# Designing a nanobody against a phage tail protein

Target, a phage tail protein from Enterobacteriaceae: MRHFTSNQVDTFLNAFGEPITYGESTFRAILDVRPVVIEGTEGLIEDEETFLSSKSIDISGLNLSIGSQLIVRGTDYTVYRIYNDLSGVIEIYIRVTIAGLIP

Starting nanobody, numbered sequentially rather than by an antibody scheme: QVQLVESGGGSVQAGGSLRLSCAASGSISSIRLVGWFRQAPGKEREGVAALVLSLNLPYYANSVKGRFTVSLDNAKNTVYLQMNSLKPEDTALYYCAAFLSPRGLYEGGLKADYWGQGTQVTVSA

Backbone model:
């Protein structure tokens, strides 16, 4: 199947997204953070989820998965969740990679 | 619901500056991004700039990078578009739009959840 429409939309996205590096490949995404409430040792605490929103077609050939490492704005991140509701947009949840520390 | 009101449009000579304002009111806590869009007569609407509110993180169209700056005043619930070094090609009706999800931007901004009525910017040679 040809992706003419995707290429035309990508011209717009190139203006609003930023390049994300995965190995030798690059894809564009919009970076965002949302608040969450999690259960801590002393009750509920507020925390944040960092995520990238991208077109699913732009990453479909990259074999992106949980545990994949990305470079975002020069910082190494590890993917811990991927959410695809089949809308054509995929959310990739990331945390800063801490060397030598097991999650 | 969310209401958006643009202001700050007008006429200037090439090389001049204008600052557009987008004041938001209503149920604004769910807004993830605010985008600026423009449409010249006979042309398609195009994206100009966007601001991810959680991170105060701006994105710009290539045609305006280095000349336009988007910013947020949390106290006034207002997003600004500072337009410097204006060119005749910047002449357009400028709209702000609010998005509850970044997904709307992938549809060329056509899926914005709320729109303002627009403010005219005219740049003479």

All structures and binding effects here are model predictions, and experiments might show something different.

## CDR2 and its neighbouring loops

Trial 1. Binder Val52 rests on target Asp32. In CDR3, Leu105 covers target Phe16 and Ile30, while Tyr106 lies against target Leu13, Ile30 and Val89 and hydrogen-bonds to the Ser53 backbone. Would a variant with Val52Thr, Leu105Glu and Tyr106Glu bind less well than the start?

Result: No, it is predicted to bind far better and becomes the incumbent, the design on which further substitutions are made. Thr52 still meets target Asp32, but neither glutamate finds a lasting partner. The binder shifts, bringing its Leu33 onto target Phe12 and its Phe37 onto target Thr11. This reseating may outweigh the lost contacts, though no single substitution can be credited.

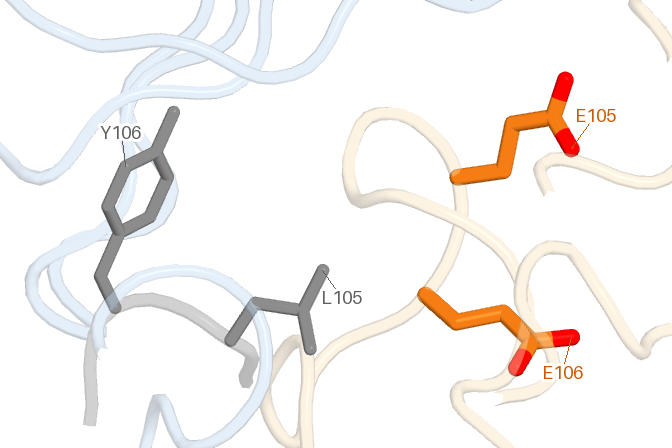
Tyr106Glu and Leu105Glu, with old side chains (gray) overlaid on the new (orange) and no target residue (otherwise blue) near enough to draw. Dashes in these pictures mark polar contacts in a single prediction; a bond that most other predictions lack is treated as absent in the text.

Trial 2. Binder Leu33 contacts target Phe12, which Gly35 only grazes, and Thr52 meets target Asp32. Are Leu33Pro, Gly35Thr and Thr52Gln together harmful or helpful?

Result: Very harmful, the prediction suggests. The model cannot place the binder reliably. Proline may distort CDR1, or the larger side chains may crowd the interface.

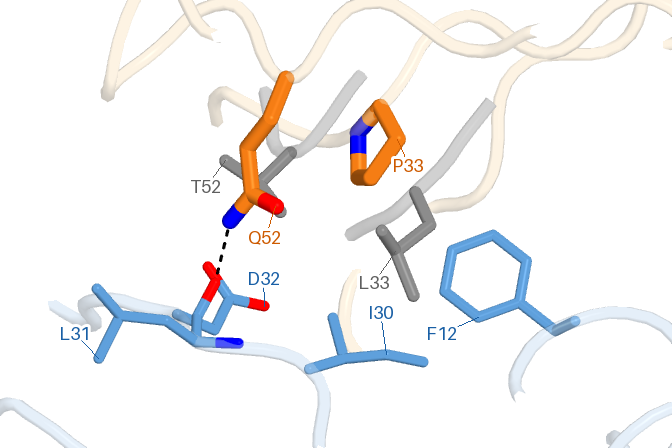
Thr52Gln and Leu33Pro beside target Phe12, Ile30, Leu31 and Asp32.

Trial 3. Binder Thr52 touches target Asp32, while Gly104 in CDR3 has no regular partner. Would a variant with Thr52Leu and Gly104Ser bind better or worse than the incumbent?

Result: Far worse, as modelled, with no dependable placement. Leucine may fit poorly beside the aspartate, or the loop may need glycine's flexibility.

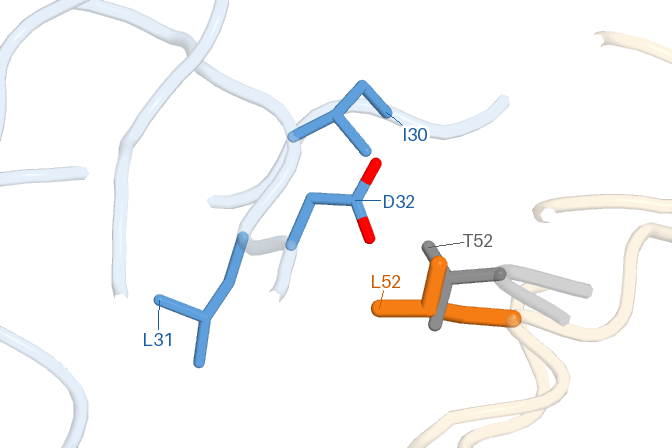
Thr52Leu beside target Ile30, Leu31 and Asp32.

Trial 4. Binder Leu33 sits on target Phe12, Ser54 brushes target Asp32 and Val33, and Leu57 contacts target Leu31 and Arg73. Do Leu33Met, Ser54Arg and Leu57Met weaken binding?

Result: Yes, predicted binding falls sharply, although Arg54 forms a salt bridge with target Glu48. Met33 keeps target Phe12, but Met57 loses target Leu31, and binder Phe37 and Trp115 leave target Thr11. The new charge pair apparently cannot offset the disturbed packing.

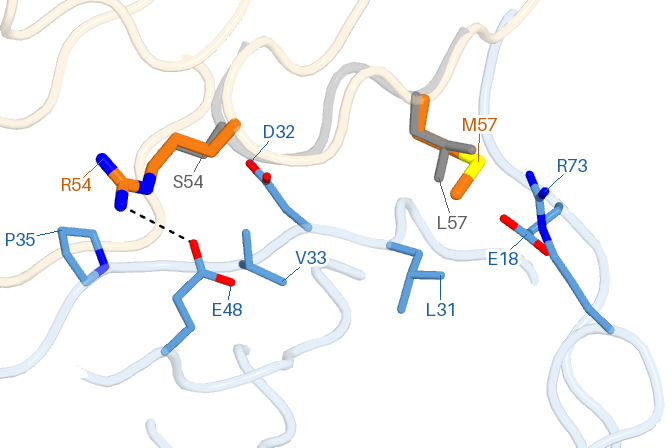
Ser54Arg and Leu57Met with target Leu31, Val33, Pro35, Glu48 and Arg73.

Trial 5. Binder Thr52 meets target Asp32, Leu55 spans target Leu31 to Val33, and Gly104 has no lasting contact. Can Thr52Ile, Leu55Ala and Gly104Phe be made without losing binding?

Result: No, binding is expected to drop steeply, and no reliable pose emerges. Alanine's reduced hydrophobic surface could contribute, as could the bulk added at the other positions.

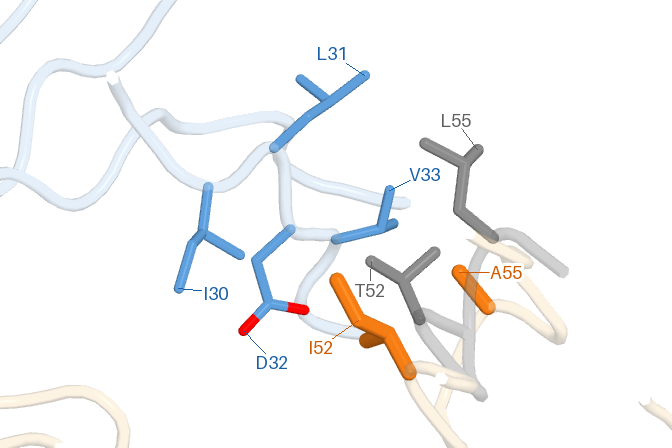
Thr52Ile and Leu55Ala along target Ile30 to Val33.

## Around target Phe12, Phe16 and Leu31

Trial 6. Binder Tyr59 lies across target Phe16, Gly17, Glu18 and Ile30, hydrogen-bonding to Glu18 and the Leu31 backbone. Binder Gly35 and Ala112 skim target Phe12. Do Gly35Arg, Tyr59His and Ala112Leu improve complementarity?

Result: No, computed binding worsens greatly. The binder adopts a different pose, with His59 on target Ile45, Arg35 near target Glu39 to Thr41, and Leu112 unengaged. Crowding near target Phe12 and losing the tyrosine may both disfavor the original site.

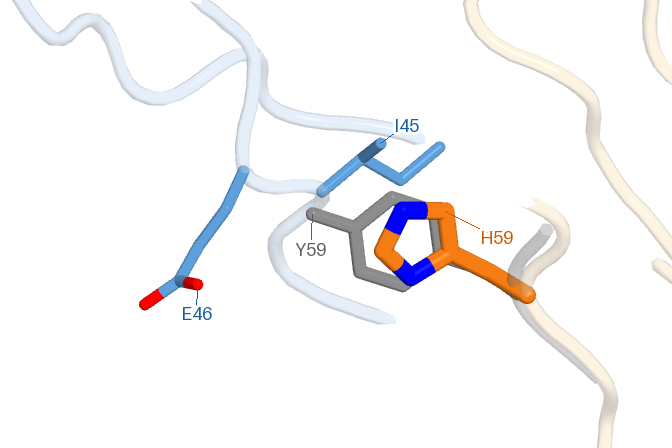
Tyr59His near target Ile45 and Glu46, with the earlier binder overlaid on the variant's pose.

Trial 7. Binder Arg32 sits near the similarly charged target Arg34, and Tyr59 hydrogen-bonds to target Glu18 and Leu31. Would a variant with Arg32Tyr and Tyr59Phe bind less well than the incumbent?

Result: Yes, far less well in the prediction, and its placement is uncertain. Phenylalanine keeps the ring but lacks the hydroxyl, so lost hydrogen bonding is plausible, though Arg32Tyr could also be responsible.

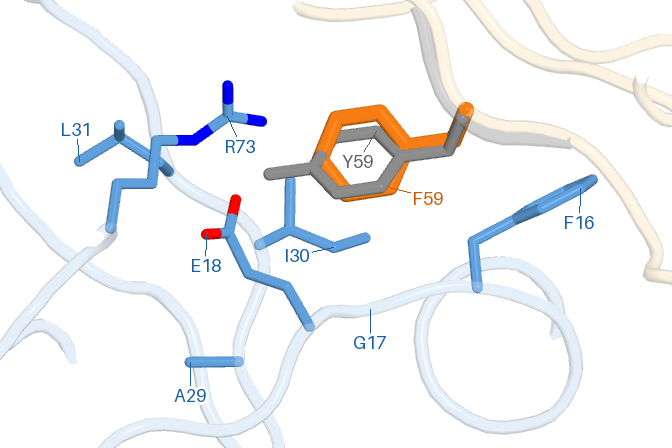
Tyr59Phe overlaid on the earlier pose, with target Phe16, Glu18, Ile30 and Leu31.

Trial 8. Binder Thr52 and Leu55 lie along the target strand around Asp32, while Ala112 lightly touches target Thr11 and Phe12. Are Thr52Ile, Leu55Arg and Ala112Gly harmful or helpful?

Result: Apparently very harmful to modelled binding, leaving no trustworthy pose. Arginine may be a poor replacement for leucine's nonpolar packing. Enlarging position 52 again accompanies a loss, though never in isolation.

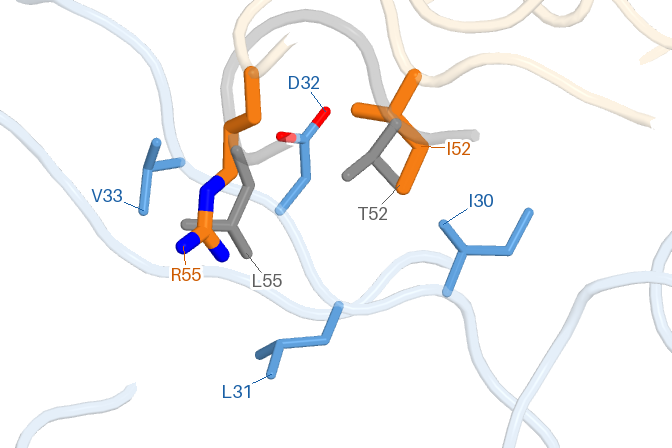
Leu55Arg and Thr52Ile along target Ile30 to Val33.

Trial 9. Binder Leu57 contacts target Leu31 and Arg73, and Phe99 in CDR3 leans on target Phe12. Would a variant with Leu57Met and Phe99Ser bind better or worse?

Result: Neither; predicted binding is about the same, and the incumbent stays. Met57 keeps only target Arg73, and Ser99 still reaches target Phe12. Binder Arg103 gains target Arg34 and binder Ala112 gains target Thr11, perhaps compensating. Leu57Met alone now seems unlikely to explain trial 4.

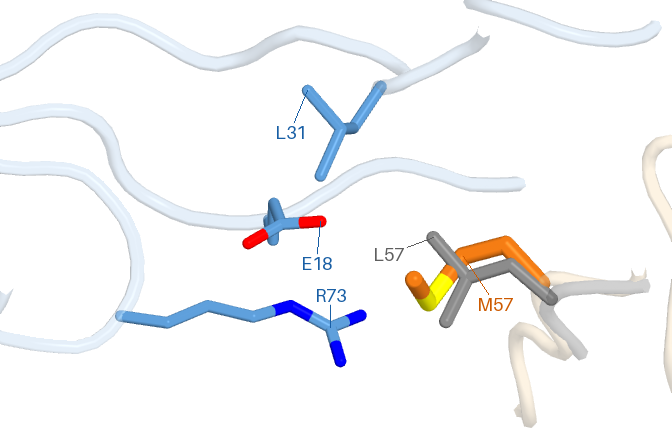
Leu57Met with target Glu18, Leu31 and Arg73.

Trial 10. Binder Arg32 neighbours target Arg34, Gly35 grazes target Phe12, and Tyr59 hydrogen-bonds to target Glu18. Do Arg32His, Gly35Trp and Tyr59Asp weaken binding?

Result: Yes, severely in the model, which settles on no convincing pose. Aspartate removes the aromatic ring and could repel target Glu18, while tryptophan may not fit in glycine's place.

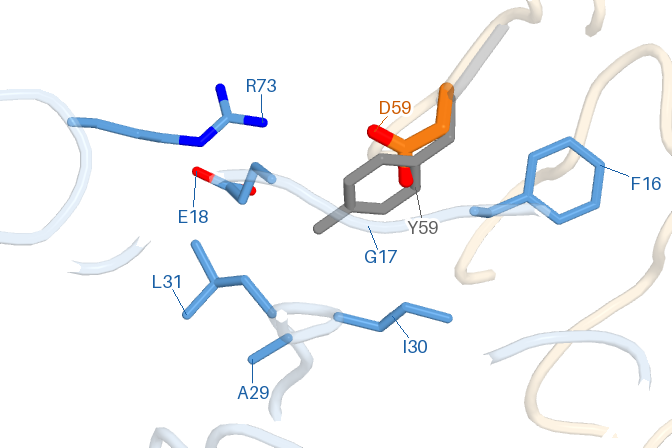
Tyr59Asp overlaid on the earlier pose, with target Phe16, Glu18, Ile30 and Leu31.

## CDR3 and the target's hydrophobic face

Trial 11. Binder Arg103 rests against target Tyr83, and Leu110 just reaches target Val9 and Val89. Can Arg103Ser and Leu110Met be made without losing binding?

Result: Yes, binding is predicted to improve, and this variant becomes the incumbent. Ser103 has no persistent contact. Met110 nestles among target Phe12, Leu13, Ser53 and Val89, and its backbone hydrogen-bonds to that of target Thr11 and Phe12. Flexible methionine may suit this largely nonpolar patch, but removing the arginine could also help.

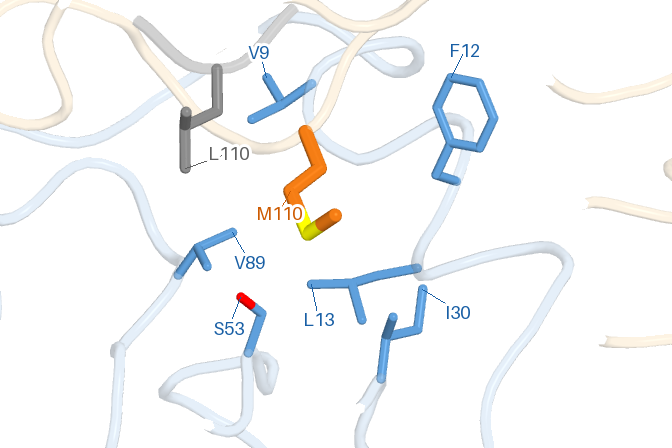
Leu110Met with target Phe12, Leu13, Ser53 and Val89, the earlier binder overlaid on the variant's pose.

Trial 12. Binder Leu55 covers target Leu31 to Val33, and Met110 occupies the patch around target Leu13. Do Leu55Ala and Met110Leu improve complementarity?

Result: No, predicted binding is much worse. The pose shifts, Ala55 loses target Leu31, and Leu110 merely brushes target Phe4. Reduced packing at either position could be the cause.

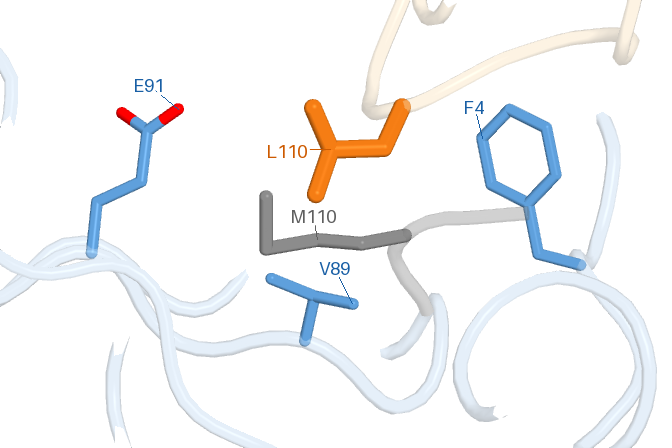
Met110Leu with target Phe4, Val89 and Glu91, the earlier binder overlaid on the variant's pose.

Trial 13. Binder Tyr59 combines ring packing with hydrogen bonds to target Glu18 and Leu31, while Glu107 skims target Asp85 and Ser87. Would a variant with Tyr59His and Glu107Asn bind less well?

Result: Yes, much less well, as computed. His59 retains target Phe16 and Ile30 but loses the hydrogen bonds, and Asn107 grazes target Ser87. Binder Leu55 also leaves target Leu31 and Asp32, suggesting that the tyrosine helps hold CDR2 against the strand.

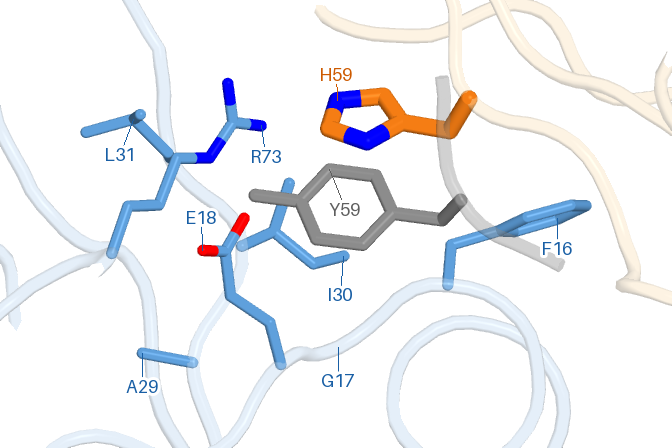
Tyr59His with target Phe16, Glu18, Ile30 and Leu31.

Trial 14. Binder Ser54 lightly touches target Asp32 and Val33, and Met110 lies among target Phe12, Leu13, Ser53 and Val89. Are Ser54Arg and Met110Phe harmful or helpful?

Result: Neither, by prediction, so the incumbent stays. Arg54 lies along target Val33 to Pro35 and forms a salt bridge with target Glu48. Phe110 contacts target Leu13, Ile30 and Ser53 without the backbone hydrogen bonds. Gains and losses may cancel. With Ser54Arg tolerated here, suspicion for trial 4 moves toward Leu33Met or the combination.

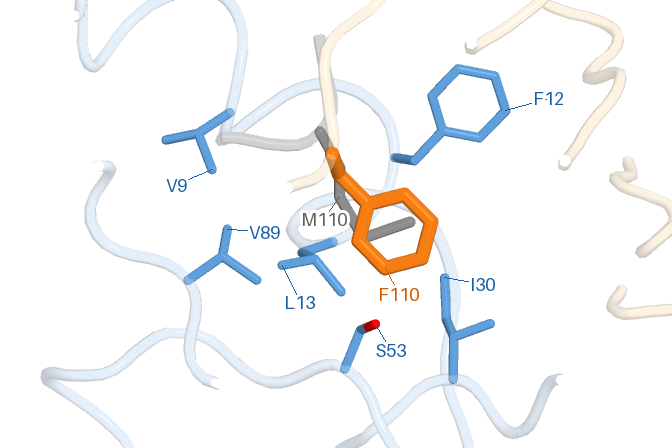
Met110Phe with target Phe12, Leu13, Ile30 and Ser53.

## CDR1 and the adjoining contacts

Trial 15. Binder Arg32 now forms salt bridges with target Asp32 and Glu91 and a hydrogen bond with target Ser53. Binder Glu105 brushes target Tyr83 and Asp85, and Met110 sits against target Phe12 and Leu13. Would a variant with Arg32Lys, Glu105Leu and Met110Gly bind better or worse?

Result: Far worse in the prediction, with no reliable placement. Lysine keeps the charge but may not reproduce arginine's bonding geometry, and the other substitutions could reshape CDR3.

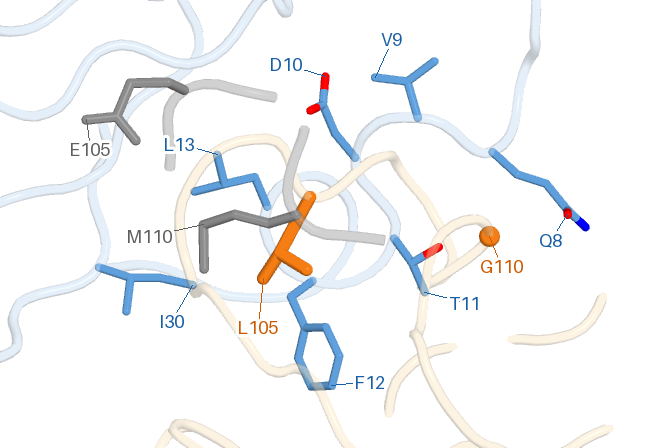
Met110Gly and Glu105Leu overlaid on the earlier pose, with target Gln8 to Leu13 and Ile30.

Trial 16. Target Phe12 is grazed by binder Val34 and contacted more fully by binder Phe99 and Met110, the latter also through a backbone hydrogen bond. Do Val34Glu, Phe99His and Met110Leu weaken binding?

Result: No, they strengthen predicted binding and are carried forward. Glu34 still only grazes target Phe12, while His99 contacts target Val9 and Phe12 and hydrogen-bonds to the Val9 backbone. In a shifted pose, binder Phe37 gains target Ala15, binder Ala97 gains target Phe12, and binder Lys111 forms a salt bridge with target Asp85. These gains may outweigh Leu110 disengaging and binder Arg32 losing target Glu91. Methionine is dispensable here, which casts suspicion on Leu55Ala in trial 12.

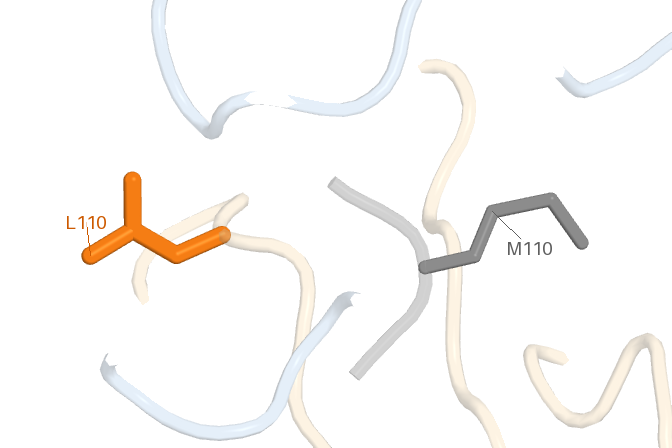
Met110Leu, with the earlier binder overlaid on the variant's pose and no target residue near enough to draw.

Trial 17. Binder Arg32 pairs with target Asp32 and hydrogen-bonds to the target Val33 backbone, while Tyr59 still bonds to target Glu18 and Leu31. Can Arg32Asn and Tyr59Trp be made without losing binding?

Result: No, a large drop is expected, and the pose is unresolved. Asparagine cannot form the salt bridge, and tryptophan is bulkier and lacks the hydroxyl; either could explain the loss.

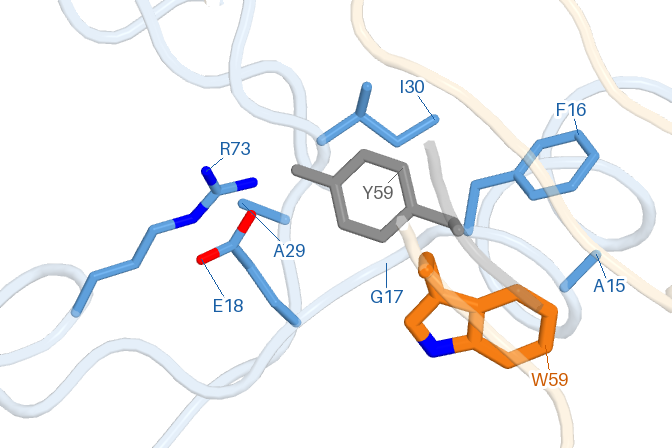
Tyr59Trp with target Phe16, Gly17, Glu18 and Ile30.

## What this target wants from a binder

The best design comes from trial 16: QVQLVESGGGSVQAGGSLRLSCAASGSISSIRLEGWFRQAPGKEREGVAALTLSLNLPYYANSVKGRFTVSLDNAKNTVYLQMNSLKPEDTALYYCAAHLSPSGEEEGGLKADYWGQGTQVTVSA

It carries Val34Glu, Val52Thr, Phe99His, Arg103Ser, Leu105Glu and Tyr106Glu, and is predicted to bind far better than the start, through a confidently modelled interface.

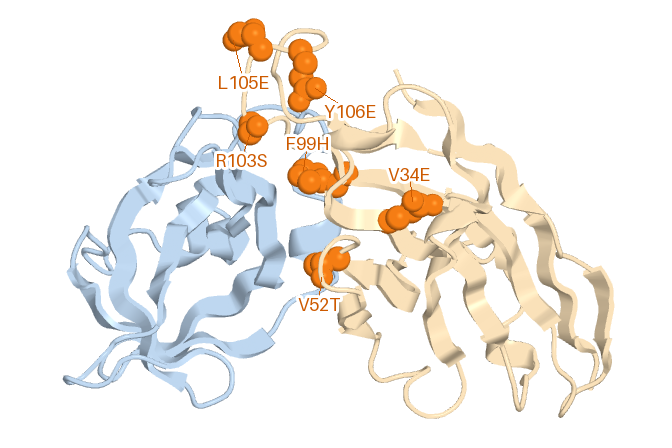
The whole complex, with the target pale blue, the binder pale orange and side chains that differ from the start as orange spheres.

The predictions favor hydrophobic cover for target Phe12 and Phe16, supplied by binder Leu33, Phe37, Ala50 and Ala97, with His99 adding a hydrogen bond alongside. Along the target strand from Ile30 to Arg34, they favor binder Tyr59 for its ring and hydroxyl, nonpolar Leu55, compact Thr52, and Arg32 to pair with target Asp32. Binder Ser101 and Lys111 add polar links to target Arg34, Glu91 and Asp85.

Binder positions 54, 57, 99 and 110 tolerate some variation, depending on the accompanying substitutions. The predictions disfavor replacing binder Arg32, Leu33, Leu55 or Tyr59, even with similar residues, and enlarging Gly35, Thr52 or Gly104. Because substitutions always come in groups, each of these preferences is an inference.